Our target was a DNA-binding transcriptional regulator of the MarR family, from Actinomycetes.

Here is the target's sequence: MTQWLDEDEMAAWLPLIRIVHALPQELDRKLREEVGIPHNYYGMLATLSSQPDRTLTMGDLARLTASSPSRLSHAITALEQRGWVARRQCGEDKRRQFVTLTDDGLAMLEEVAPSHVAHVRQLVFDRLTPEQVRQLAAIGSAIVGNAELGEA

And here is the minibinder we started from: ESAEEWVSRIERKLAESGASDREKAFRMLFGWMYLYPALGISAEEAKERLRRFADTLKDPKYAEMLREAVR

In silico complex, binder last:
């Protein structure tokens, strides 16, 4: 027997789904306007910057950014054309490539970071009370603790 | 290598690097926003790690930038 969502669950579900669809689109729109890339490309660059040599294998970068290999390869090609990353092959296996954030890529990240954080605050956190922020953290953690969602 | 071991290695290598305190601070902030969550490091643990990393910086402007981010 199907357990349909009740009224309270539905009232929570609808705004959640709207956030899931609308929030990435708003982040993408502003970042494309400012620096010509979507938010997921920005996240790939930020992830690289956190490494000591600003370098990861393509495999590790794909895992950390929840990207398919083909989507990541496409993104890295575009970022390389911008001069923000550089690739090098690890041995003779083309699938074992290193990607390094360039100095220009790091400078772009540093330039944009304050505006990007302000945008995240405007979209989400400035609208919430401190209690609501704590509740959101607890709710998000509970949902993402599902291994299938936390690994996507 | 566990997530905690990985981030400890990153933190140590960055602290020991020749990067400026400004660069170190920004790279730790990017890790705070993008790396630690991807590795499943709790917000509480990540906050403590950033505070400890701030103590390794010599320029108080950038040490405070990290502390403010995790207040």
């Amino acid at each position: 027997m199907t357990q349909w969502l009740d009224e309270d669950e539905m009232a929570a579900w609808l705004p959640l789904i709207r956030i899931v669809h609308a929030l990435p689109q708003e982040l993408d729109r502003k970042l494309r306007e400012e620096v010509g890339i979507p938010h997921n490309y920005y996240g790939m660059l930020a992830t690289l910057s956190s490494q000591p040599d600003r370098t990861l294998t393509m495999g590790d970068l794909a895992r950390l950014t929840a990207s398919s290999p083909s989507r990541l390869s496409h993104a890295i090609t575009a970022l390389e054309q911008r001069g923000w990353v550089a690739r090098r092959q690890c041995g003779e296996d083309k699938r074992r490539q290193f990607v390094t954030l360039t100095d220009d890529g790091l400078a772009m990240l540093e330039e944009v970071a304050p505006s990007h954080v302000a945008h995240v605050r405007q979209l989400v956190f400035d609208r919430l009370t401190p209690e609501q922020v704590r509740q959101l953290a607890a709710i998000g953690s509970a949902i993402v603790g599902n291994a299938e969602l936390g690994e996507a | 290598e566990s997530a905690e071991e990985w981030v400890s290695r990153i933190e140590r290598k960055l602290a020991e690097s020749g990067a400026s305190d400004r660069e170190k601070a920004f790279r730790m902030l990017f890790g705070w926003m993008y790396l630690y969550p991807a590795l499943g490091i709790s917000a509480e643990e990540a906050k403590e790690r950033l505070r400890r990393f701030a103590d390794t910086l010599k320029d108080p402007k950038y040490a405070e930038m990290l502390r403010e981010a995790v207040r």

Every structure and every change in binding that follows was computed, and none was measured.

## Trial 1: Ala38Val

We began on the binder's second helix with Ala38Val, where the alanine rested against the target's Leu64. Predicted affinity rose, and this variant became the parent, the design on which further substitutions were made.

The valine kept the contact with Leu64, although the binder's Leu35 let go of the target's Ser50, and the binder's Leu39 left Leu64. The larger, branched side chain probably covered that leucine well enough to outweigh those losses.

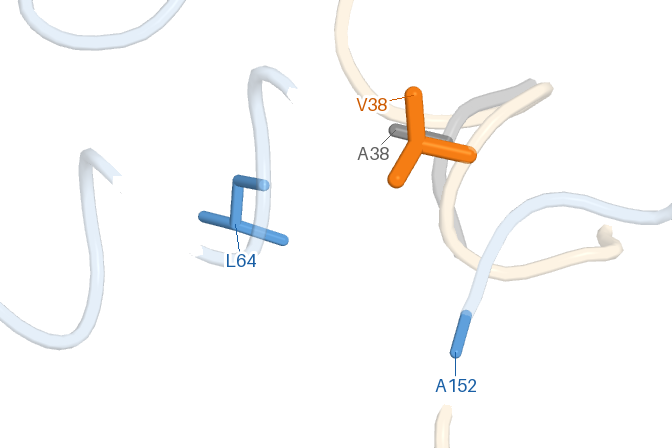
Ala38Val beside the target's Leu64 and Ala152, with the old side chain in gray, the new one in orange and target residues in blue. Here and below, any dashes link polar atoms that lie close in one sampled model; some don't hold up in repeat predictions, and the text doesn't count them.

## Trial 2: Arg27Phe

Next came Arg27Phe, also on the second helix. The arginine hydrogen-bonded to the backbone of the target's Ser49 and Gln51, and lay against Ser49, Arg54 and Leu106.

The variant was predicted to bind far worse, so the arginine stayed. No reliable binding arrangement emerged, which left us to reason from chemistry. Arginine can donate hydrogen bonds to backbone carbonyls and a phenyl ring cannot, so an anchor had probably been removed.

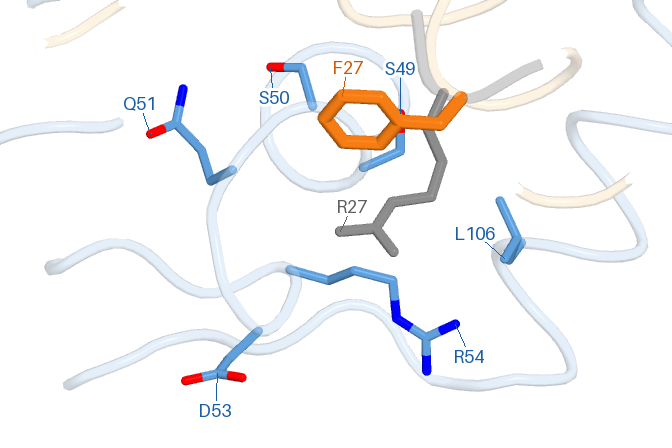
Arg27Phe, laid onto the parent's pose, with the target's Ser49, Gln51, Arg54 and Leu106.

## Trial 3: Glu23Leu

One helical turn back, Glu23 formed a salt bridge with the target's Arg54 and touched its Leu106. The substitution here was Glu23Leu.

Predicted affinity fell sharply, and the parent stood. The variant could not be placed on the target with any certainty. A leucine might have suited Leu106, but it offered Arg54 no opposite charge, and that was the likely cost.

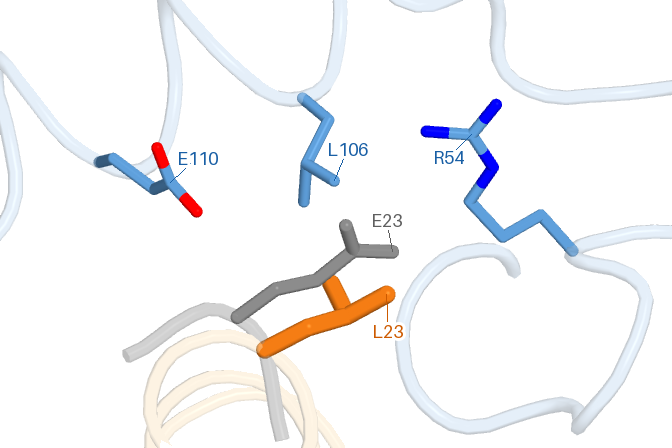
Glu23Leu near the target's Arg54, Leu106 and Glu110.

## Trial 4: Phe30Trp

Now to the middle of the second helix, and Phe30Trp. The phenylalanine sat among the target's Ala46, Leu109, Glu110 and Ala113, a largely nonpolar patch.

With tryptophan, predicted affinity was much lower, and we kept the phenylalanine. The modelled complex was too uncertain to read contacts from. Since both residues are aromatic, size or shape was the natural suspect: the double ring may not have fitted between the helices.

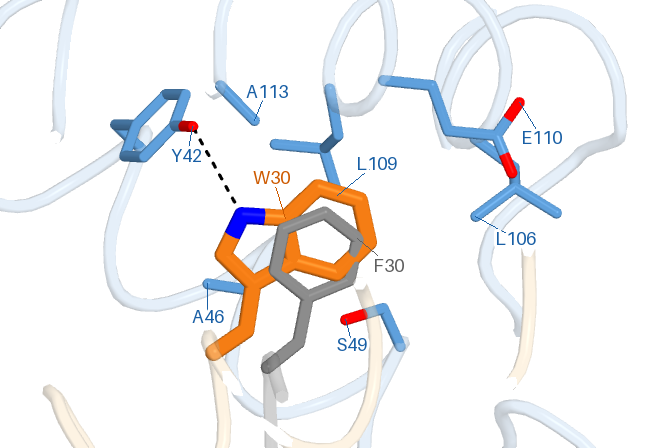
Phe30Trp with the target's Ala46, Leu109, Glu110 and Ala113.

## Trial 5: Arg27Tyr

Arg27Tyr brought us back to the arginine that bonded to the target's backbone at Ser49 and Gln51. This variant was predicted to bind much worse than the parent and was set aside.

Again there was no dependable placement. Tyrosine can donate a hydrogen bond, but its hydroxyl sits on a rigid ring. Taken with the phenylalanine result, this suggested that the site needed arginine's flexible reach and its charged tip with several donors.

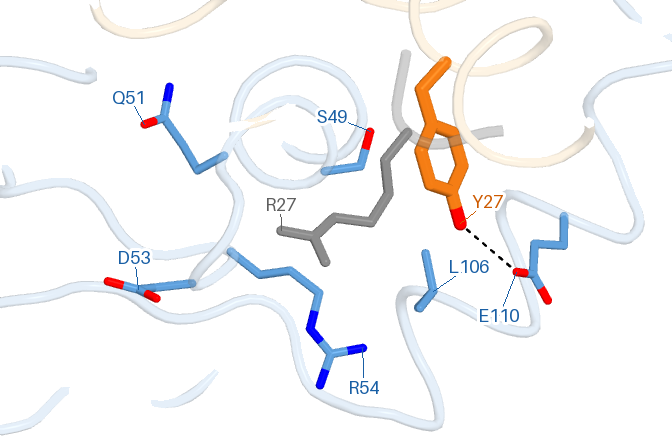
Arg27Tyr among the target's Ser49, Gln51, Arg54 and Leu106.

## Trial 6: Glu23Asn

With Glu23Asn, a polar amide replaced the glutamate that paired with the target's Arg54 and touched Leu106. The result was a steep fall in predicted affinity, so the glutamate remained.

The asparagine only grazed the target's Arg54, Leu106 and Glu110. It is shorter than glutamate and, like leucine, uncharged. Polarity alone was apparently insufficient; the position seemed to need a negative charge that could reach Arg54.

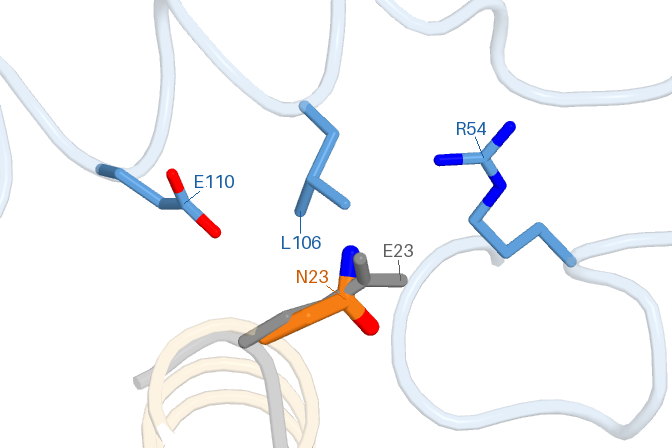
Glu23Asn with the target's Arg54, Leu106 and Glu110.

## Trial 7: Phe26Val

Phe26 lay on the same face of the second helix, against the target's Glu110 and Ala113, and here we had Phe26Val. Predicted affinity was far lower, and the substitution was dropped.

The prediction gave no trustworthy complex. A broad ring can cover both an alanine and the carbon stem of a glutamate, and valine was probably too short to do so. Valine is also less comfortable in a helix, which may have contributed.

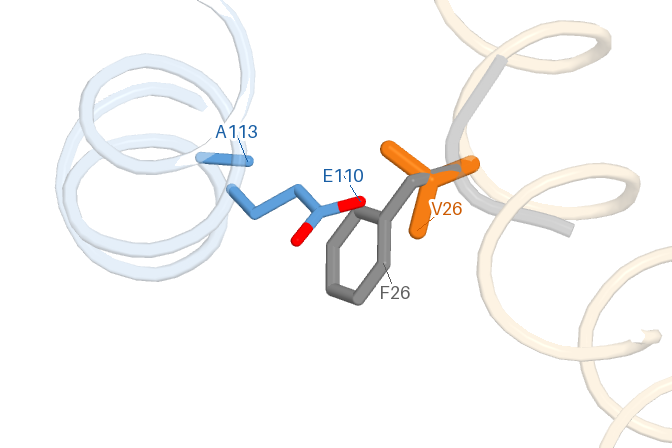
Phe26Val opposite the target's Glu110 and Ala113.

## Trial 8: Leu35Phe

Further along that helix came Leu35Phe. In the parent, the leucine touched only the target's Leu64.

This design was predicted to bind better and took over as the parent. The phenylalanine held on to Leu64 and also reached the target's Gln51, as did Ile10 on the binder's first helix. There seems to have been room for a larger nonpolar side chain to span the space between Leu64 and the loop carrying Gln51.

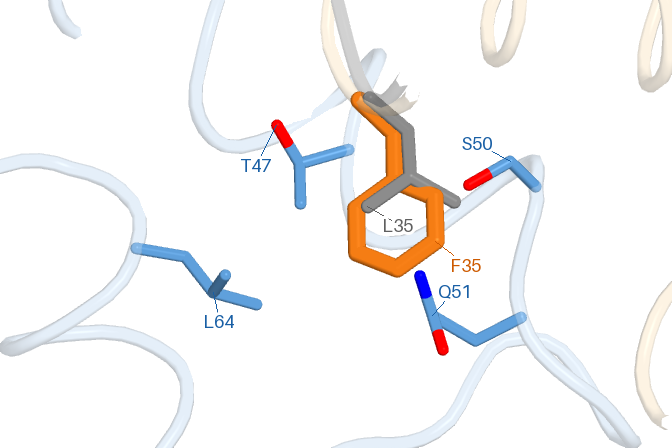
Leu35Phe with the target's Thr47, Ser50, Gln51 and Leu64.

## Trial 9: Leu14Ile

Leu14Ile took us to the binder's first helix, to a leucine with no consistent contact with the target. Predicted affinity fell, and the leucine was retained.

The isoleucine just brushed the target's Ser50, which did not explain the result. One possibility was that branching close to the backbone disturbed the binder's own helix or core.

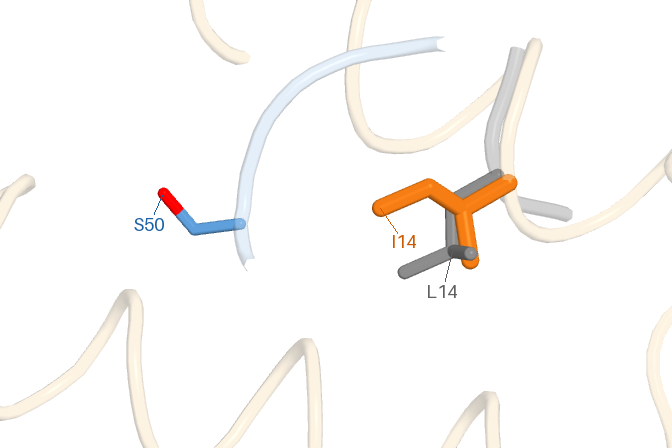
Leu14Ile near the target's Ser50.

## Trial 10: Ile10Ala and Trp32Met

Here two substitutions came together, Ile10Ala on the first helix and Trp32Met on the second. The isoleucine touched the target's Gln51 and Pro52, while the tryptophan had no lasting contact with the target.

Predicted affinity was higher, and both were carried into the new parent. The alanine touched just Pro52, and the methionine stayed clear of the target. Elsewhere, the binder's Trp6 gained contact with the target's Asp60, Phe35 with Ser50, and Leu39 with Leu64. Less bulk may have let the binder settle more closely, but neither substitution was tried alone, so we could credit only the pair.

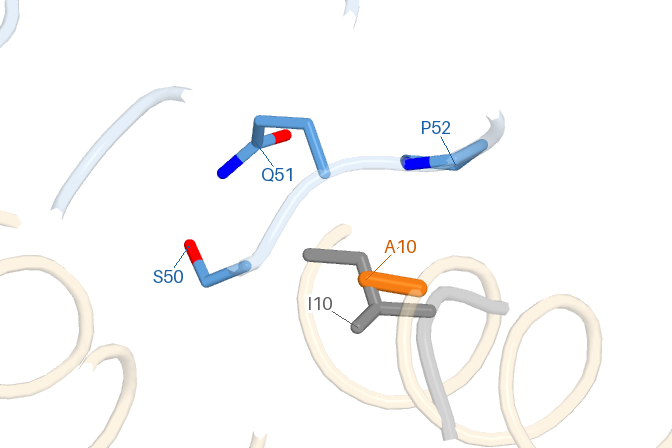
Ile10Ala beside the target's Ser50, Gln51 and Pro52.

## Trial 11: Tyr34Leu

Then came Tyr34Leu, on the second helix. The tyrosine hydrogen-bonded to the target's His39 and His116, and its ring nestled against His39, Tyr42, Gly43 and Ala46.

Predicted affinity dropped a long way, and the parent was unchanged. No convincing bound structure was found. Leucine is nonpolar but has neither the flat ring nor the hydroxyl, so it probably lost both the close fit and the bonds to the histidines.

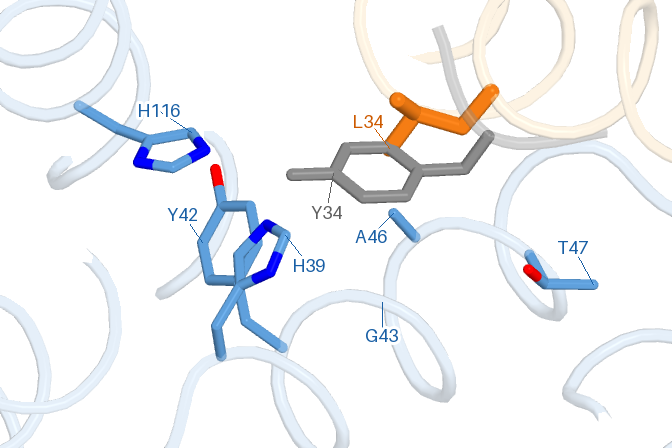
Tyr34Leu, laid onto the parent's pose, with the target's His39, Tyr42, Gly43, Ala46 and His116.

## Trial 12: Glu23Asn and Arg27Met

This trial combined Glu23Asn with Arg27Met. The glutamate had paired with the target's Arg54, the arginine had bonded to the backbone of Ser49 and Gln51, and both had touched Leu106.

The pair was predicted to bind far worse and went no further. Its position on the target was unresolved. Methionine is long and flexible but cannot donate arginine's hydrogen bonds. Still, Glu23Asn alone had been very costly in an earlier parent, so we could not tell what the methionine added.

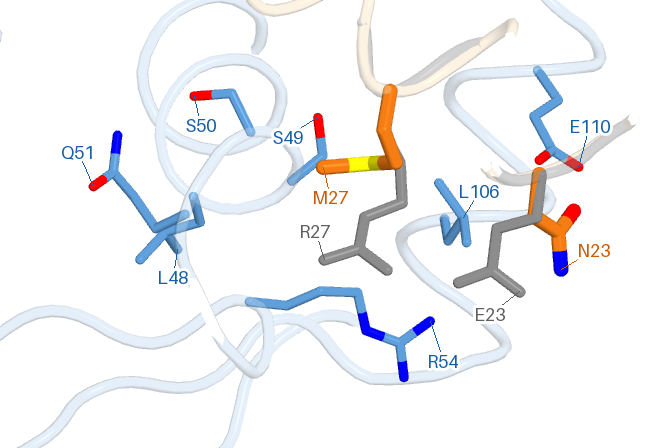
Glu23Asn and Arg27Met, laid onto the parent's pose, with the target's Ser49, Gln51, Arg54 and Leu106.

## Trial 13: Phe30Val and Phe35Thr

Two of the binder's rings were exchanged at once, through Phe30Val and Phe35Thr. Phe30 touched the target's Ala46, Leu109, Glu110 and Ala113, and Phe35 its Ser50, Gln51 and Leu64. Predicted affinity was lower, so both rings stayed.

The valine kept only Ala46, and the threonine touched the target's Thr47 in place of the old partners. The binder's Phe26 picked up the target's Leu106, Leu109 and Ala113, perhaps partly filling the vacancy, while the binder's Ala10 lost Pro52. Reduced nonpolar coverage was the likely cause, though we could not divide it between the substitutions.

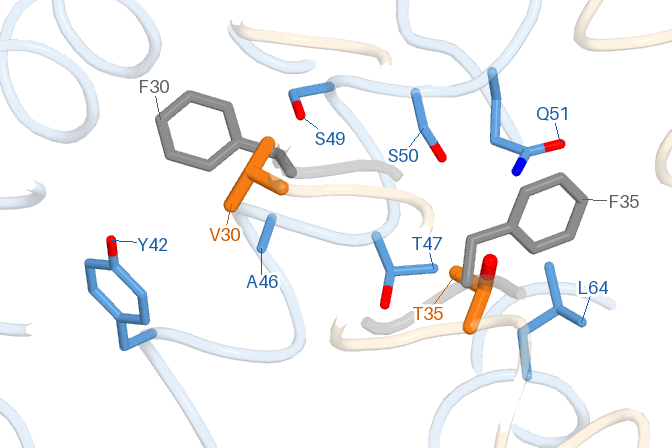
Phe30Val and Phe35Thr with the target's Ala46, Thr47, Ser50, Gln51 and Leu64.

## Trial 14: Phe35His

Phe35His changed just the ring that lay against the target's Ser50, Gln51 and Leu64. Down went predicted affinity, by a large margin, and the phenylalanine was kept.

The histidine still touched Leu64 and made a hydrogen bond to Gln51, but lost Ser50. A new hydrogen bond, then, was no guarantee of a gain. Considering leucine, phenylalanine, threonine and histidine together, the position appeared to favor nonpolar bulk, perhaps because burying polar atoms beside Leu64 was costly.

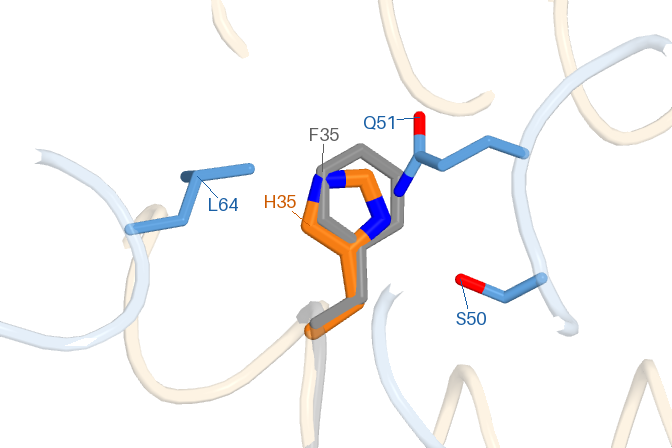
Phe35His with the target's Ser50, Gln51 and Leu64.

## Trial 15: Tyr34Thr

Tyr34Thr put a different hydroxyl-bearing residue in place of the tyrosine that linked the target's His39 and His116. It was predicted to bind much worse, and we stayed with the parent.

The threonine bonded to the target's Thr47 and kept none of the tyrosine's contacts. The binder's Phe35 exchanged the target's Ser50 for Thr47, and its Ala10 lost Pro52. On so short a side chain, the hydroxyl presumably could not reach the histidines.

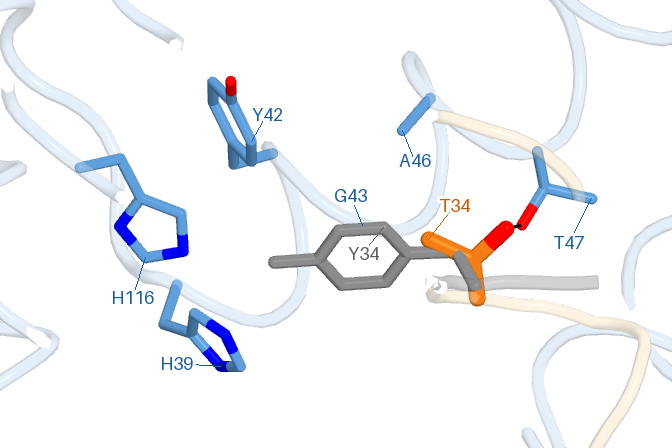
Tyr34Thr with the target's His39, Tyr42, Ala46, Thr47 and His116.

## Trial 16: Tyr34Gln

Tyr34Gln offered a longer polar replacement for the same tyrosine, with its bonds to the target's histidines and its ring against Tyr42, Gly43 and Ala46. Predicted affinity was far below the parent's, and this substitution was discarded.

The glutamine touched only Ala46. Leucine, threonine and glutamine each offered some part of tyrosine's chemistry, so the site seemed to want the whole combination, a rigid ring holding a hydroxyl out to the histidines.

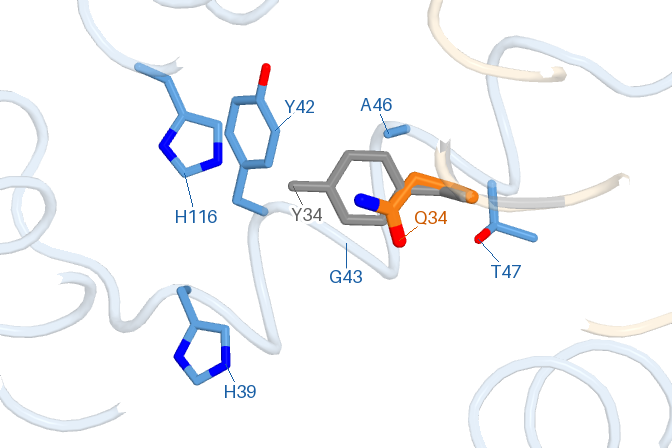
Tyr34Gln with the target's His39, Tyr42, Gly43, Ala46 and His116.

## Trial 17: Trp6Tyr and Phe30Asp

Trp6Tyr, on the first helix, was paired with Phe30Asp. The tryptophan hydrogen-bonded to the target's Gln51 and lay against Asp60, Arg63 and Leu64; the phenylalanine touched Ala46, Leu109, Glu110 and Ala113.

Together they lowered predicted affinity, and neither was adopted. The tyrosine preserved only the bond to Gln51. The aspartate touched Ala46 and Ser49 and hydrogen-bonded to that serine, but left the rest of the patch, and the binder's Leu39 lost the target's Leu64. Lost packing at either site could have been responsible, as could a negative charge placed near the target's Glu110.

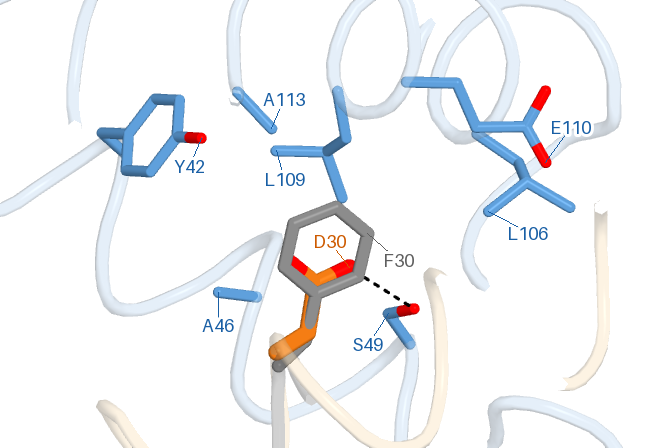
Phe30Asp with the target's Ala46, Ser49, Leu109, Glu110 and Ala113.

## What this target wanted

The best design overall was the parent from trial 10, carrying Ile10Ala, Trp32Met, Leu35Phe and Ala38Val. Its interface was modelled with confidence, and it was predicted to bind far better than the starting design.

Here is its sequence: ESAEEWVSRAERKLAESGASDREKAFRMLFGMMYFYPVLGISAEEAKERLRRFADTLKDPKYAEMLREAVR

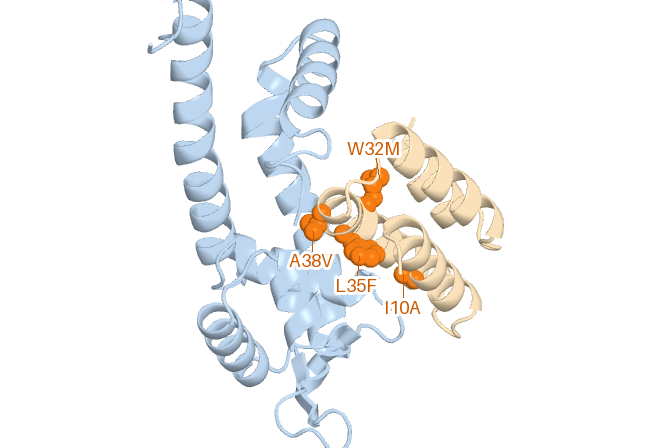
The whole final complex, with the target in pale blue, the binder in pale orange and the side chains that differ from the start as orange spheres.

So what should you take away? The binder's second helix carried most of the interface, and the predictions favored keeping its polar anchors: Glu23 for the charge of the target's Arg54, Arg27 for the backbone of Ser49 and Gln51, and Tyr34 for His39 and His116. Between these, they favored phenylalanine at binder positions 26 and 30, over the target's surface around Glu110 and Ala113.

Near the target's Leu64 there was room for more nonpolar bulk, with phenylalanine preferred at binder position 35 and valine at 38. Smaller residues at 10 and 32 were favored as a pair. The binder's Trp6 also covered the Leu64 region but was never changed alone, and the salt bridge from its Arg22 to the target's Glu110 went untested.

The predictions argued against removing the charge at binder position 23 or 27, replacing the tyrosine at 34, shrinking the ring at 26, enlarging the one at 30, or branching the side chain near the backbone at 14. They also disfavored designs that traded broad nonpolar contact at 30 or 35 for a small or polar side chain, even when a new hydrogen bond came with it.